Reading a Helical Binder Against a PCI Domain Protein, Change by Change

The target here is a PCI domain-containing protein from seed plants, and its binding site poses a mixed chemical problem. Helices present a greasy strip of leucine, methionine, isoleucine and tryptophan, while acidic residues sit around it. A binder has to bury oily side chains against the strip and still satisfy the charges at its edges. Both the structures and the verdicts on binding are computed, drawn from a structure prediction model's scoring of each interface; nothing was measured.

The target sequence: MDIEQKQADFIDHFVKQGSASKGLALSTVVVEATSHPSLFAFSEILAVPNVVELEGTEHSVYLDVLRLFAYGTWSDYKSNAGRLPQLTPDQILKLKQLTVLTLAETNKVLPYDQLMHELDVTNVRELEDFLINECMYAGIVRGKLDQLRRCFEVQFAAGRDLRPGQLGNMIQTLSNWLSTSDNMLSSIQEKIKWADTMSESDKKHKKDVEEKAEEVKKFIFKQADIDLRGHEEINSESGGVMDYEEDRSRPKRRRHPLS
The starting binder, a 92-residue minibinder: MKREIEILKKIKRTLKSASPEKRIKLIRVLNKTLISILKETTSSSIIIMVKRLMMEYQYEGGFPEGVLNDVYVEIIQKRIDELIKILERKSR

The two are predicted to dock like this:
């Protein structure tokens, strides 16, 4: 059972406890949730009305602890240690696990130096023991330790809570991809239509469609490889479209009703 | 969410065997379905799983068709299956 499915019942449990508790009693709920070995998402607990009501009260520090564990890292705790409750050893472990998840969000390859800095770990053996025993064994990451390159290659990482506003960013990203997909489908259909205007048989047309589909597949594959080198190269690789102009002595845009 | 679950199941079944043009159409339907899910859900588990699926082909925040090769299709199918399982659990 993966960690997202495993934690669902624990999320429901702590939401129920938060709904049944007020004021100082919520501090116990917060400490238990942020210490729990199987809980790594806290935004539903943050949304509980009784928890939201801690804002502006003498107990607001526990709301800040929940925000730290939902969105923050070990470095964030250190920067605010004088303003936050002292964390228990189990909470410190959890926050360092969550820090690894944050680092894994943006890069599949995590240099040991970055990990050691963010986790306050002074040697490689201690880092590798933490990654193996506290992260991989807990099921929140899978990957390969590479001592020669001094990096951790992430194959899987559990997700963390989204910051407020990031949900809108996700929807916008998906919407942008719809437009990109529409443009790609239109480009394929225009290449098919252009090939149809050539003095070649229907057989050759069908073969040409498969060749152009392979070219798009190769383009897609090259952009996946380019993910390691940077985003801006995507548009430069599509410039190969100009190679068609000798069969089509004029630039022309072809539209297809599909998409 | 019953409609979205049915759509996801159809995509999971057909994505690997689809032609490149049909895969792009299926990814469009997937992305529309994910938008619908995100607009209707308050569940952290569902939102996190959608984000995880997006990360499988959003490594550089780039164009998602780069991950439509056969290697990435199997990974995407697995993530779709995981999303289906969480959606079914939350609909009980």
């Amino acid at each position: 059972m993966d960690i997202e499915q495993k934690q669902a019942d624990f999320i429901d449990h702590f939401v129920k406890q938060g709904s049944a508790s007020k004021g100082l009693a919520l501090s116990t709920v917060v400490v238990e949730a942020t210490s729990h070995p199987s809980l790594f998402a806290f935004s539903e607990i943050l949304a509980v009305p009784n928890v939201v009501e801690l804002e502006g009260t003498e107990h607001s520090v526990y709301l800040d602890v929940l925000r730290l564990f939902a969105y923050g890292t070990w470095s964030d705790y250190k920067s605010n240690a004088g303003r936050l409750p002292q964390l228990t050893p189990d909470q410190i472990l959890k926050l360092k696990q969550l820090t690894v998840l944050t680092l894994a969000e943006t890069n599949k390859v995590l240099p040991y130096d970055q990990l050691m800095h963010e986790l306050d770990v002074t040697n490689v053996r201690e880092l590798e023991d933490f990654l193996i025993n506290e992260c991989m064994y807990a099921g929140i990451v899978r990957g390969k330790l590479d001592q020669l390159r001094r990096c951790f290659e992430v194959q899987f990482a559990a997700g963390r809570d989204l910051r407020p506003g990031q949900l809108g960013n996700m929807i916008q990203t998906l919407s942008n991809w719809l437009s990109t997909s529409d443009n790609m489908l239109s480009s394929i259909q225009e290449k098919i239509k252009w090939a149809d205007t050539m003095s070649e048989s229907d057989k050759k047309h069908k073969k040409d469609v498969e060749e152009k589909a392979e070219e798009v597949k190769k383009f897609i594959f090259k952009q996946a490889d380019i993910d390691l080198r940077g985003h801006e190269e995507i548009n430069s690789e599509s410039g190969g479209v100009m190679d068609y102009e000798e069969d089509r002595s004029r630039p022309k845009r072809r539209r297809h009703p599909l998409s | 969410m019953k409609r979205e679950i049915e759509i996801l199941k159809k995509i999971k079944r057909t994505l690997k065997s689809a032609s490149p043009e049909k895969r792009i159409k299926l990814i469009r339907v997937l992305n529309k379905t994910l938008i619908s899910i995100l607009k209707e859900t308050t569940s952290s588990s569902i939102i996190i799983m959608v984000k995880r699926l997006m990360m499988e082909y959003q490594y550089e925040g780039g164009f998602p068709e780069g991950v439509l090769n056969d290697v990435y299709v199997e990974i995407i199918q697995k993530r779709i299956d995981e999303l289906i399982k969480i959606l079914e659990r939350k609909s009980r």

In the starting model, the binder's helix 2 laid Ile24, Leu34, Ile35 and Leu38 along the target's Leu174, Met184 and neighboring residues. Helix 3 added Ile47 and Met54, plus salt bridges from Lys51 to the target's Glu105 and from Arg52 to Glu4. On helix 5, Arg89 paired with the target's Asp9. This was the first current lead.

The first variant combined K32F, E60A and E65L. Lys32 had rested on the target's Leu178 and Glu65 on its Met184, while Glu60 touched nothing steadily. Logged K32F, E60A and E65L. Predicted affinity for the target: maintained. The current lead stayed. Phe32 kept Leu178, Ala60 remained idle, and Leu65 only grazed Met184, which the binder's Pro64 now covered. That exchange may be why little changed.

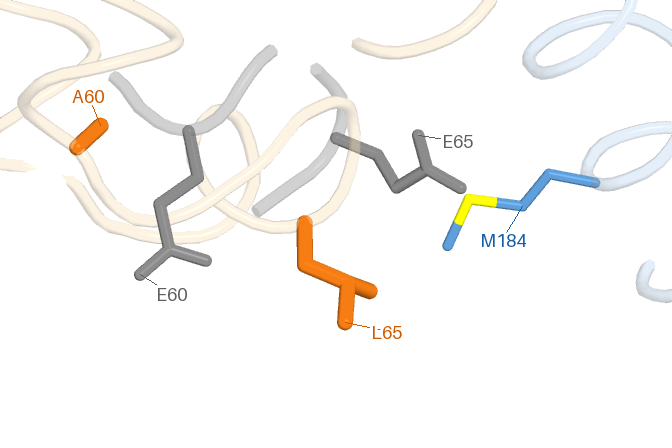
Close-up of E60A and E65L with the target's Met184, the old binder laid onto the new pose; old side chains are gray, new ones orange and the target's residue blue. Here and below, any dashes link polar atoms that lie close in one sampled model; the text goes by what most predictions agree on, which may be fewer bonds.

Next came M49Y with K51Y, on helix 3. Met49 had packed against the target's Glu4; Lys51 had bridged to Glu105 and lain on Leu162 and Met170. Introducing M49Y and K51Y into the binder left its predicted affinity for the target unchanged, so neither was carried forward. Tyr49 lost its contact, but Tyr51 kept both greasy neighbors and hydrogen-bonded to Glu105. Tyrosine is both polar and aromatic, which probably let it stand in for lysine.

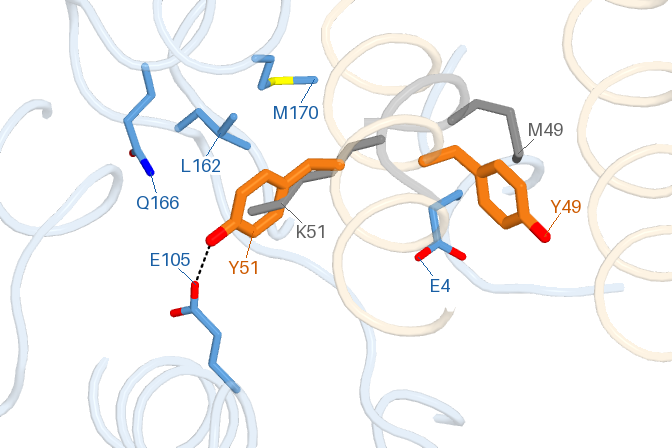
Close-up of M49Y and K51Y with the target's Glu4, Glu105, Leu162, Gln166 and Met170.

Another variant carried R28K, K51V and K85R. Arg28 had touched the target's Ser181 and paired with Asp182, Lys51 had its Glu105 bridge, and Lys85 lay on Gln5. My guess from the model is that R28K, K51V and K85R together leave binding unchanged. The current lead stood. Lys28 kept the Asp182 bridge, as its like charge would suggest. Val51 held only Met170, and Arg85 barely met Gln5.

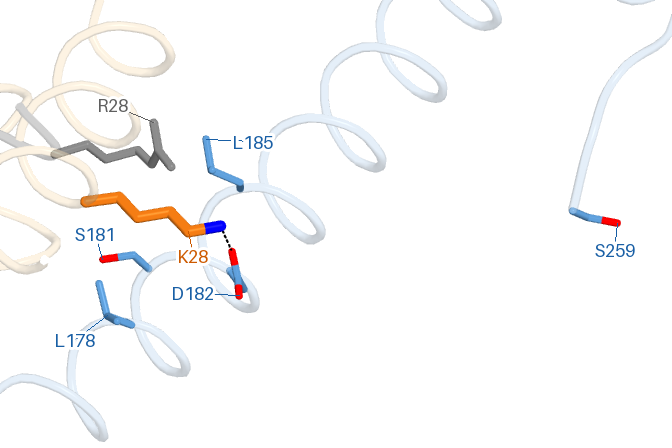
Close-up of R28K with the target's Leu178, Ser181, Asp182 and Leu185 among the residues drawn.

The following variant brought M55R, E60Q and F63M. Met55 had sat loosely near the target's Ala104 and Glu105, Glu60 had no steady partner, and Phe63 had packed on Thr180 and Met184. Carrying M55R, E60Q and F63M, the binder was predicted to bind like the current lead, which was kept. Arg55 hydrogen-bonded to the backbone of the target's Ala157, while Met63 made only faint contact with Thr180. A polar gain may have offset a greasy loss.

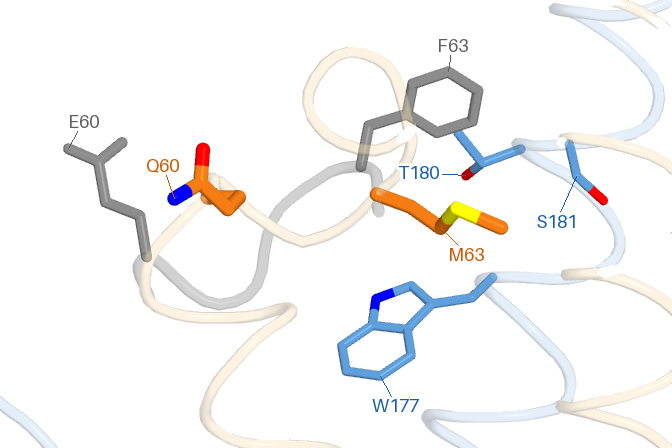
Close-up of E60Q and F63M with the target's Trp177, Thr180 and Ser181, the old binder laid onto the new pose.

Then came K25R, E60D and K78R. Of the three original residues, only Lys25 had touched the target, against Leu185. The computed binding call for K25R, E60D and K78R against the target was no change, and the lead stayed put. Arg25 still lay on Leu185, and positions 60 and 78 still faced no steady partner. All three changes preserved charge, which fits the flat result.

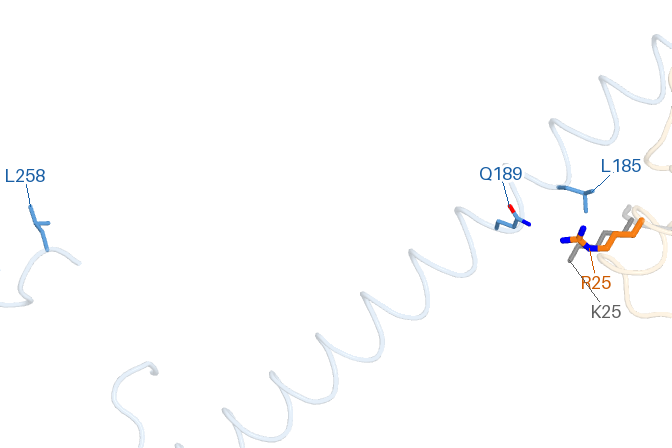
Close-up of K25R with the target's Leu185 and Gln189 among the residues drawn.

Y57A was tried alone. Tyr57, on helix 3, had packed against the target's Trp177. Logged Y57A. Predicted affinity for the target: improved. It became the current lead. Ala57 made no steady contact, and Phe63 let go of Thr180 and Met184. Elsewhere, the binder's Glu21 reached Leu185 and Gln189, and Pro64 met Thr180. The smaller side chain may have let the surroundings settle better, though the contacts alone don't prove it.

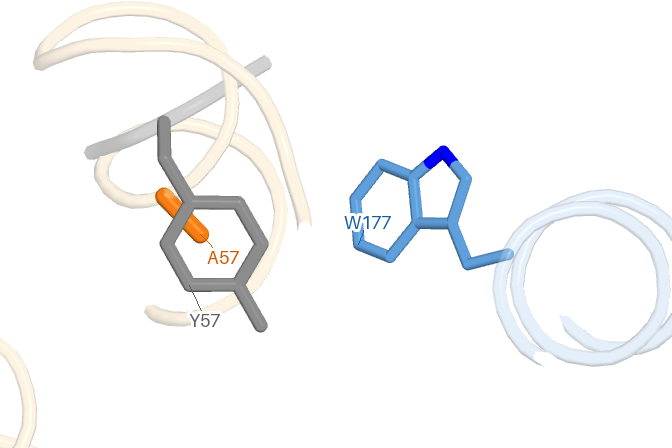
Close-up of Y57A with the target's Trp177.

E82S came next, also alone. Glu82, on helix 5, had sat near the target's Asp2, two negative charges close together. Introducing E82S into the binder left its predicted affinity for the target unchanged; the Y57A design remained the lead. Ser82 only brushed Asp2 and Gln5, and Lys85 lost Gln5. Removing the like charge seems to have counted for little here.

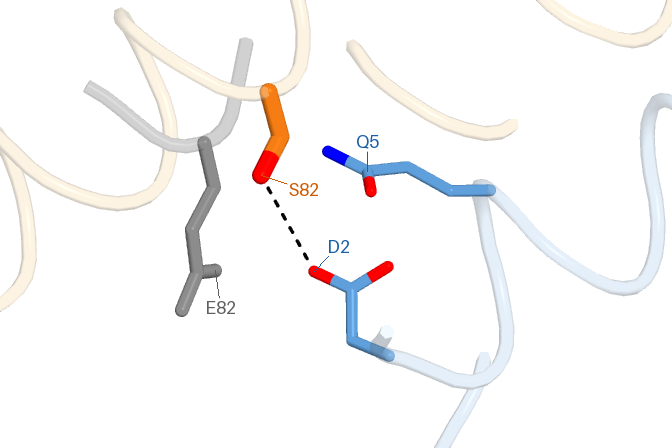
Close-up of E82S with the target's Asp2 and Gln5.

The next variant joined N31E, S44L and I86L. Asn31 had rested on the target's Leu178, Ser44 had hydrogen-bonded to Ser43 and Glu44, and Ile86 had packed on Glu4 and Gln5. My guess, on the model's evidence, is that N31E, S44L and I86L together weaken binding. They were dropped. Glu31 touched Trp177 and Leu178 and hydrogen-bonded to Ser181; Leu44 moved to Gly159 and Leu162; Leu86 barely met Phe156. An acid against a greasy patch is one plausible cost, but the three changes can't be separated.

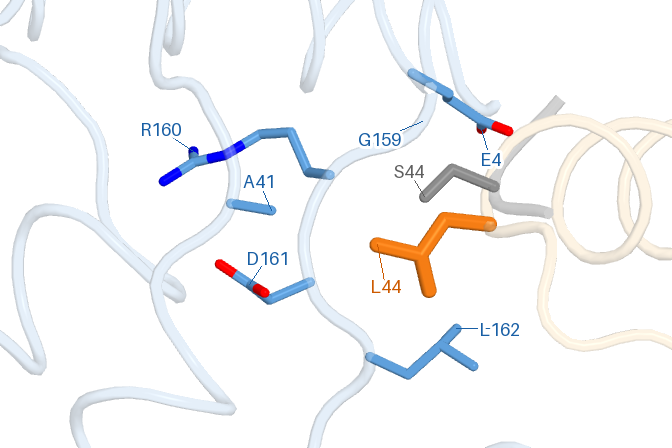
Close-up of S44L with the target's Glu4, Ala41, Gly159, Arg160, Asp161 and Leu162, the old binder laid onto the new pose.

R28K returned, now with S45A and L68K. Arg28 had held the target's Leu178, Ser181 and Asp182; Ser45 and Leu68 had made only weak contacts, Leu68 with Met184. Carrying R28K, S45A and L68K, the binder was predicted to bind like the current lead, which stayed. Lys28 kept Leu178 and the Asp182 bridge, Ala45 settled on Ala8, and Lys68 touched nothing steadily. Keeping the positive charge at position 28 probably helped hold things level.

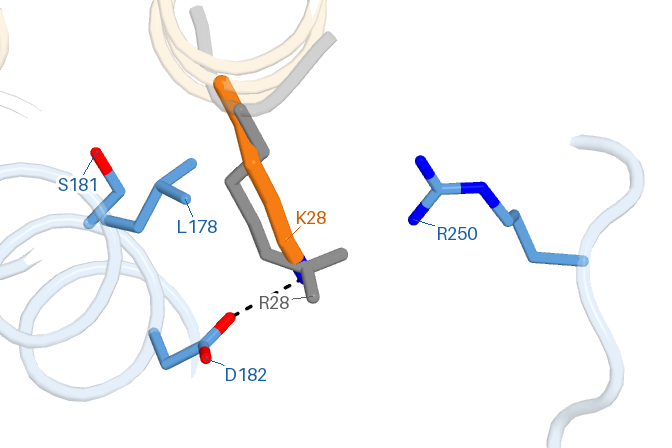
Close-up of R28K with the target's Leu178, Ser181 and Asp182 among the residues drawn.

R89K and K90Y changed neighbors on helix 5. Arg89 had bridged to the target's Asp9 and Lys90 to its Asp12. The computed binding call for R89K and K90Y against the target was a loss, and the lead was unchanged. Lys89 kept its bridge, but Tyr90 only brushed Asp12. Tyrosine carries no positive charge to answer that acid, a likely part of the cost.

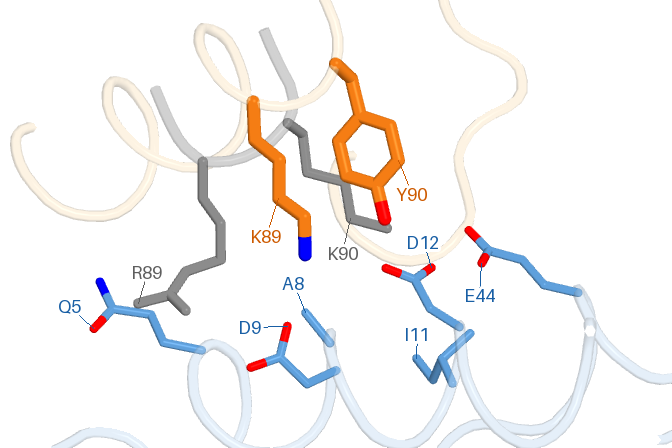
Close-up of R89K and K90Y with the target's Gln5, Ala8, Asp9, Ile11, Asp12 and Glu44.

K51M and M54I followed. Lys51 had bridged to the target's Glu105 over Leu162 and Met170; Met54 had filled the space among Met170, Thr173, Leu174 and Trp177. Logged K51M and M54I. Predicted affinity for the target: worsened. Neither was kept. Met51 held its greasy contacts without the bridge, and Ile54 lost Thr173. Since K51V had also given up the bridge without a predicted penalty, its loss may not be the whole story.

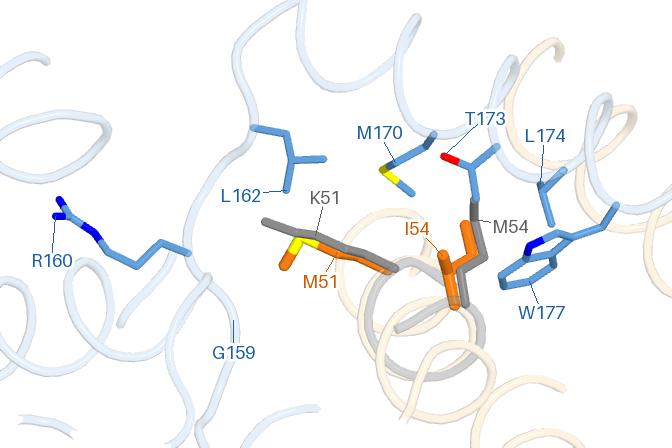
Close-up of K51M and M54I with the target's Gly159, Arg160, Leu162, Met170, Thr173, Leu174 and Trp177.

I47F was paired with E82G. Ile47 had packed on the target's Leu162 and Met170, and Glu82 again sat near Asp2. Introducing I47F and E82G into the binder left its predicted affinity for the target unchanged, and the lead held. Phe47 swapped Met170 for Leu167 and kept Leu162; Gly82 touched nothing. One oily side chain replacing another plausibly explains the even result.

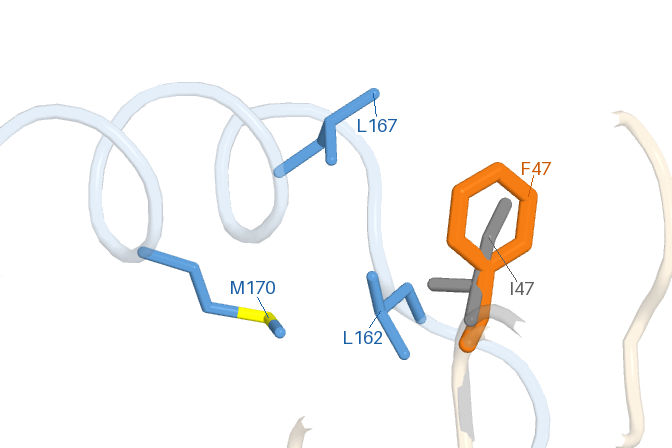
Close-up of I47F with the target's Leu162, Leu167 and Met170.

The next variant combined R28K, N31L and R89K. Arg28 had its Asp182 bridge, Asn31 lay on the target's Leu178, and Arg89 paired with Asp9. My guess from the model is that R28K, N31L and R89K together strengthen binding. All three were carried forward in a new lead. Both lysines kept their bridges, and Leu31 covered Trp177 as well as Leu178. An oily residue suits that patch, so N31L may have contributed, though it was never tested alone.

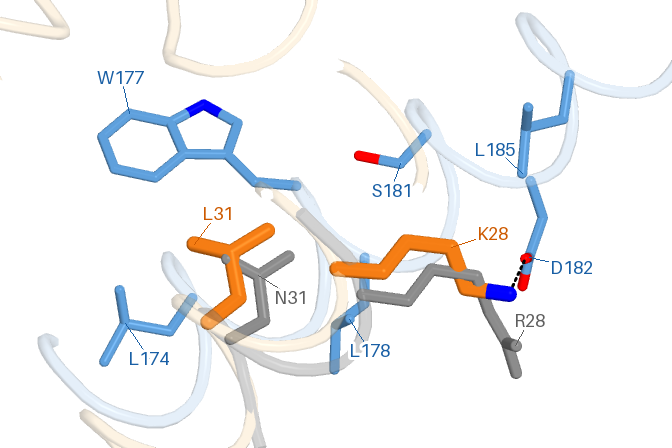
Close-up of R28K and N31L with the target's Leu174, Trp177, Leu178, Ser181, Asp182 and Leu185.

S43N and I86L were added to that design. Ser43 had just brushed the target's Glu44, and Ile86 had packed on Glu4. Carrying S43N and I86L, the binder was predicted to bind better than the current lead, and it took over that role. Asn43 still only brushed Glu44, while Leu86 shifted to Gln5. Such small differences don't explain the gain.

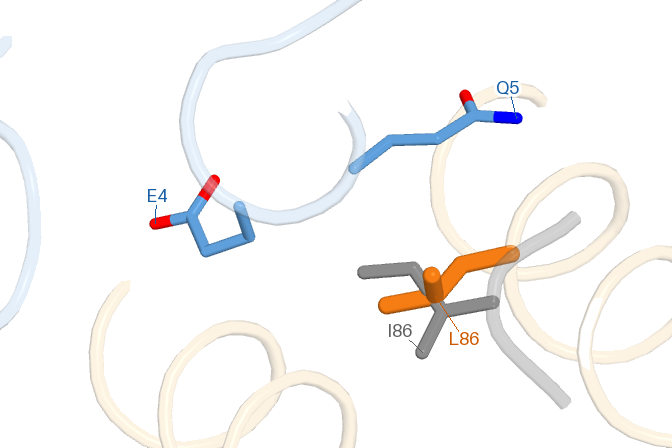
Close-up of I86L with the target's Glu4 and Gln5.

L34M, I47L and K89R were then made together. Leu34 had packed on the target's Leu174 and Ile47 on its Leu162; Lys89 had bridged to Asp9 and hydrogen-bonded to the backbone of Gln5. The computed binding call for L34M, I47L and K89R against the target was a gain, and all three joined the lead. Met34 and Leu47 kept their partners, and Arg89 kept its bridge and hydrogen bond. Lys51 also gained contact with Gln166. The contacts barely changed, so the reason stays open.

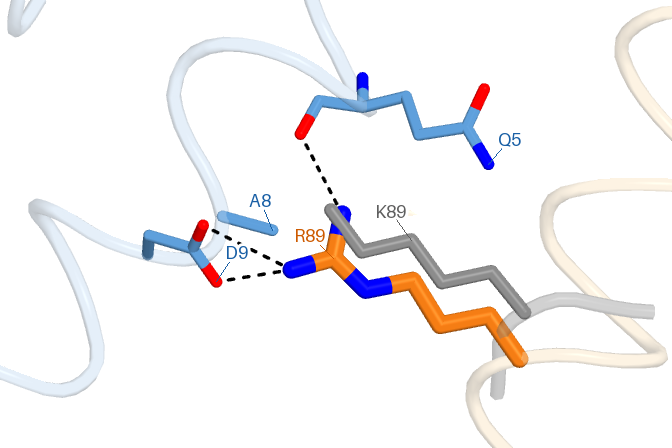
Close-up of K89R with the target's Gln5, Ala8 and Asp9.

That last lead is the best design overall, predicted to bind far better than the start. It differs by R28K, N31L, L34M, S43N, I47L, Y57A and I86L, with position 89 back to arginine.

The best binder: MKREIEILKKIKRTLKSASPEKRIKLIKVLLKTMISILKETTNSSILIMVKRLMMEAQYEGGFPEGVLNDVYVEIIQKRIDELIKLLERKSR

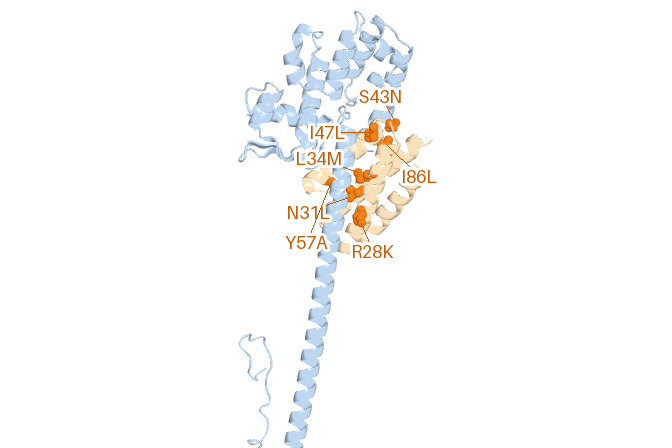
The whole final complex, with the target in pale blue, the binder in pale orange and the side chains that differ from the start as orange spheres.

What does this target want from a binder? The predictions favor an oily face on helices 2 and 3: Ile24, Leu31, Met34, Leu38, Leu47 and Met54 against the target's leucines, methionines and Trp177. Position 47 tolerated different oily shapes. Around that face, they favor positive charge at 28 and 89, where lysine and arginine both kept their bridges to Asp182 and Asp9. Arg52 pairs with Glu4 but was never varied. Lys51 makes many contacts in the best model, yet valine and tyrosine there cost nothing visible in their variants, so it looks useful rather than essential.

The clearest single lesson is alanine at 57, the one gain from a change made alone: giving up a large contact can pay. The predictions advise caution with glutamate at 31, with tyrosine at 90, and with swapping Lys51 and Met54 together, though each of these losses came from a combination. Position 82 seems forgiving. Whether any of these designs truly binds remains unknown.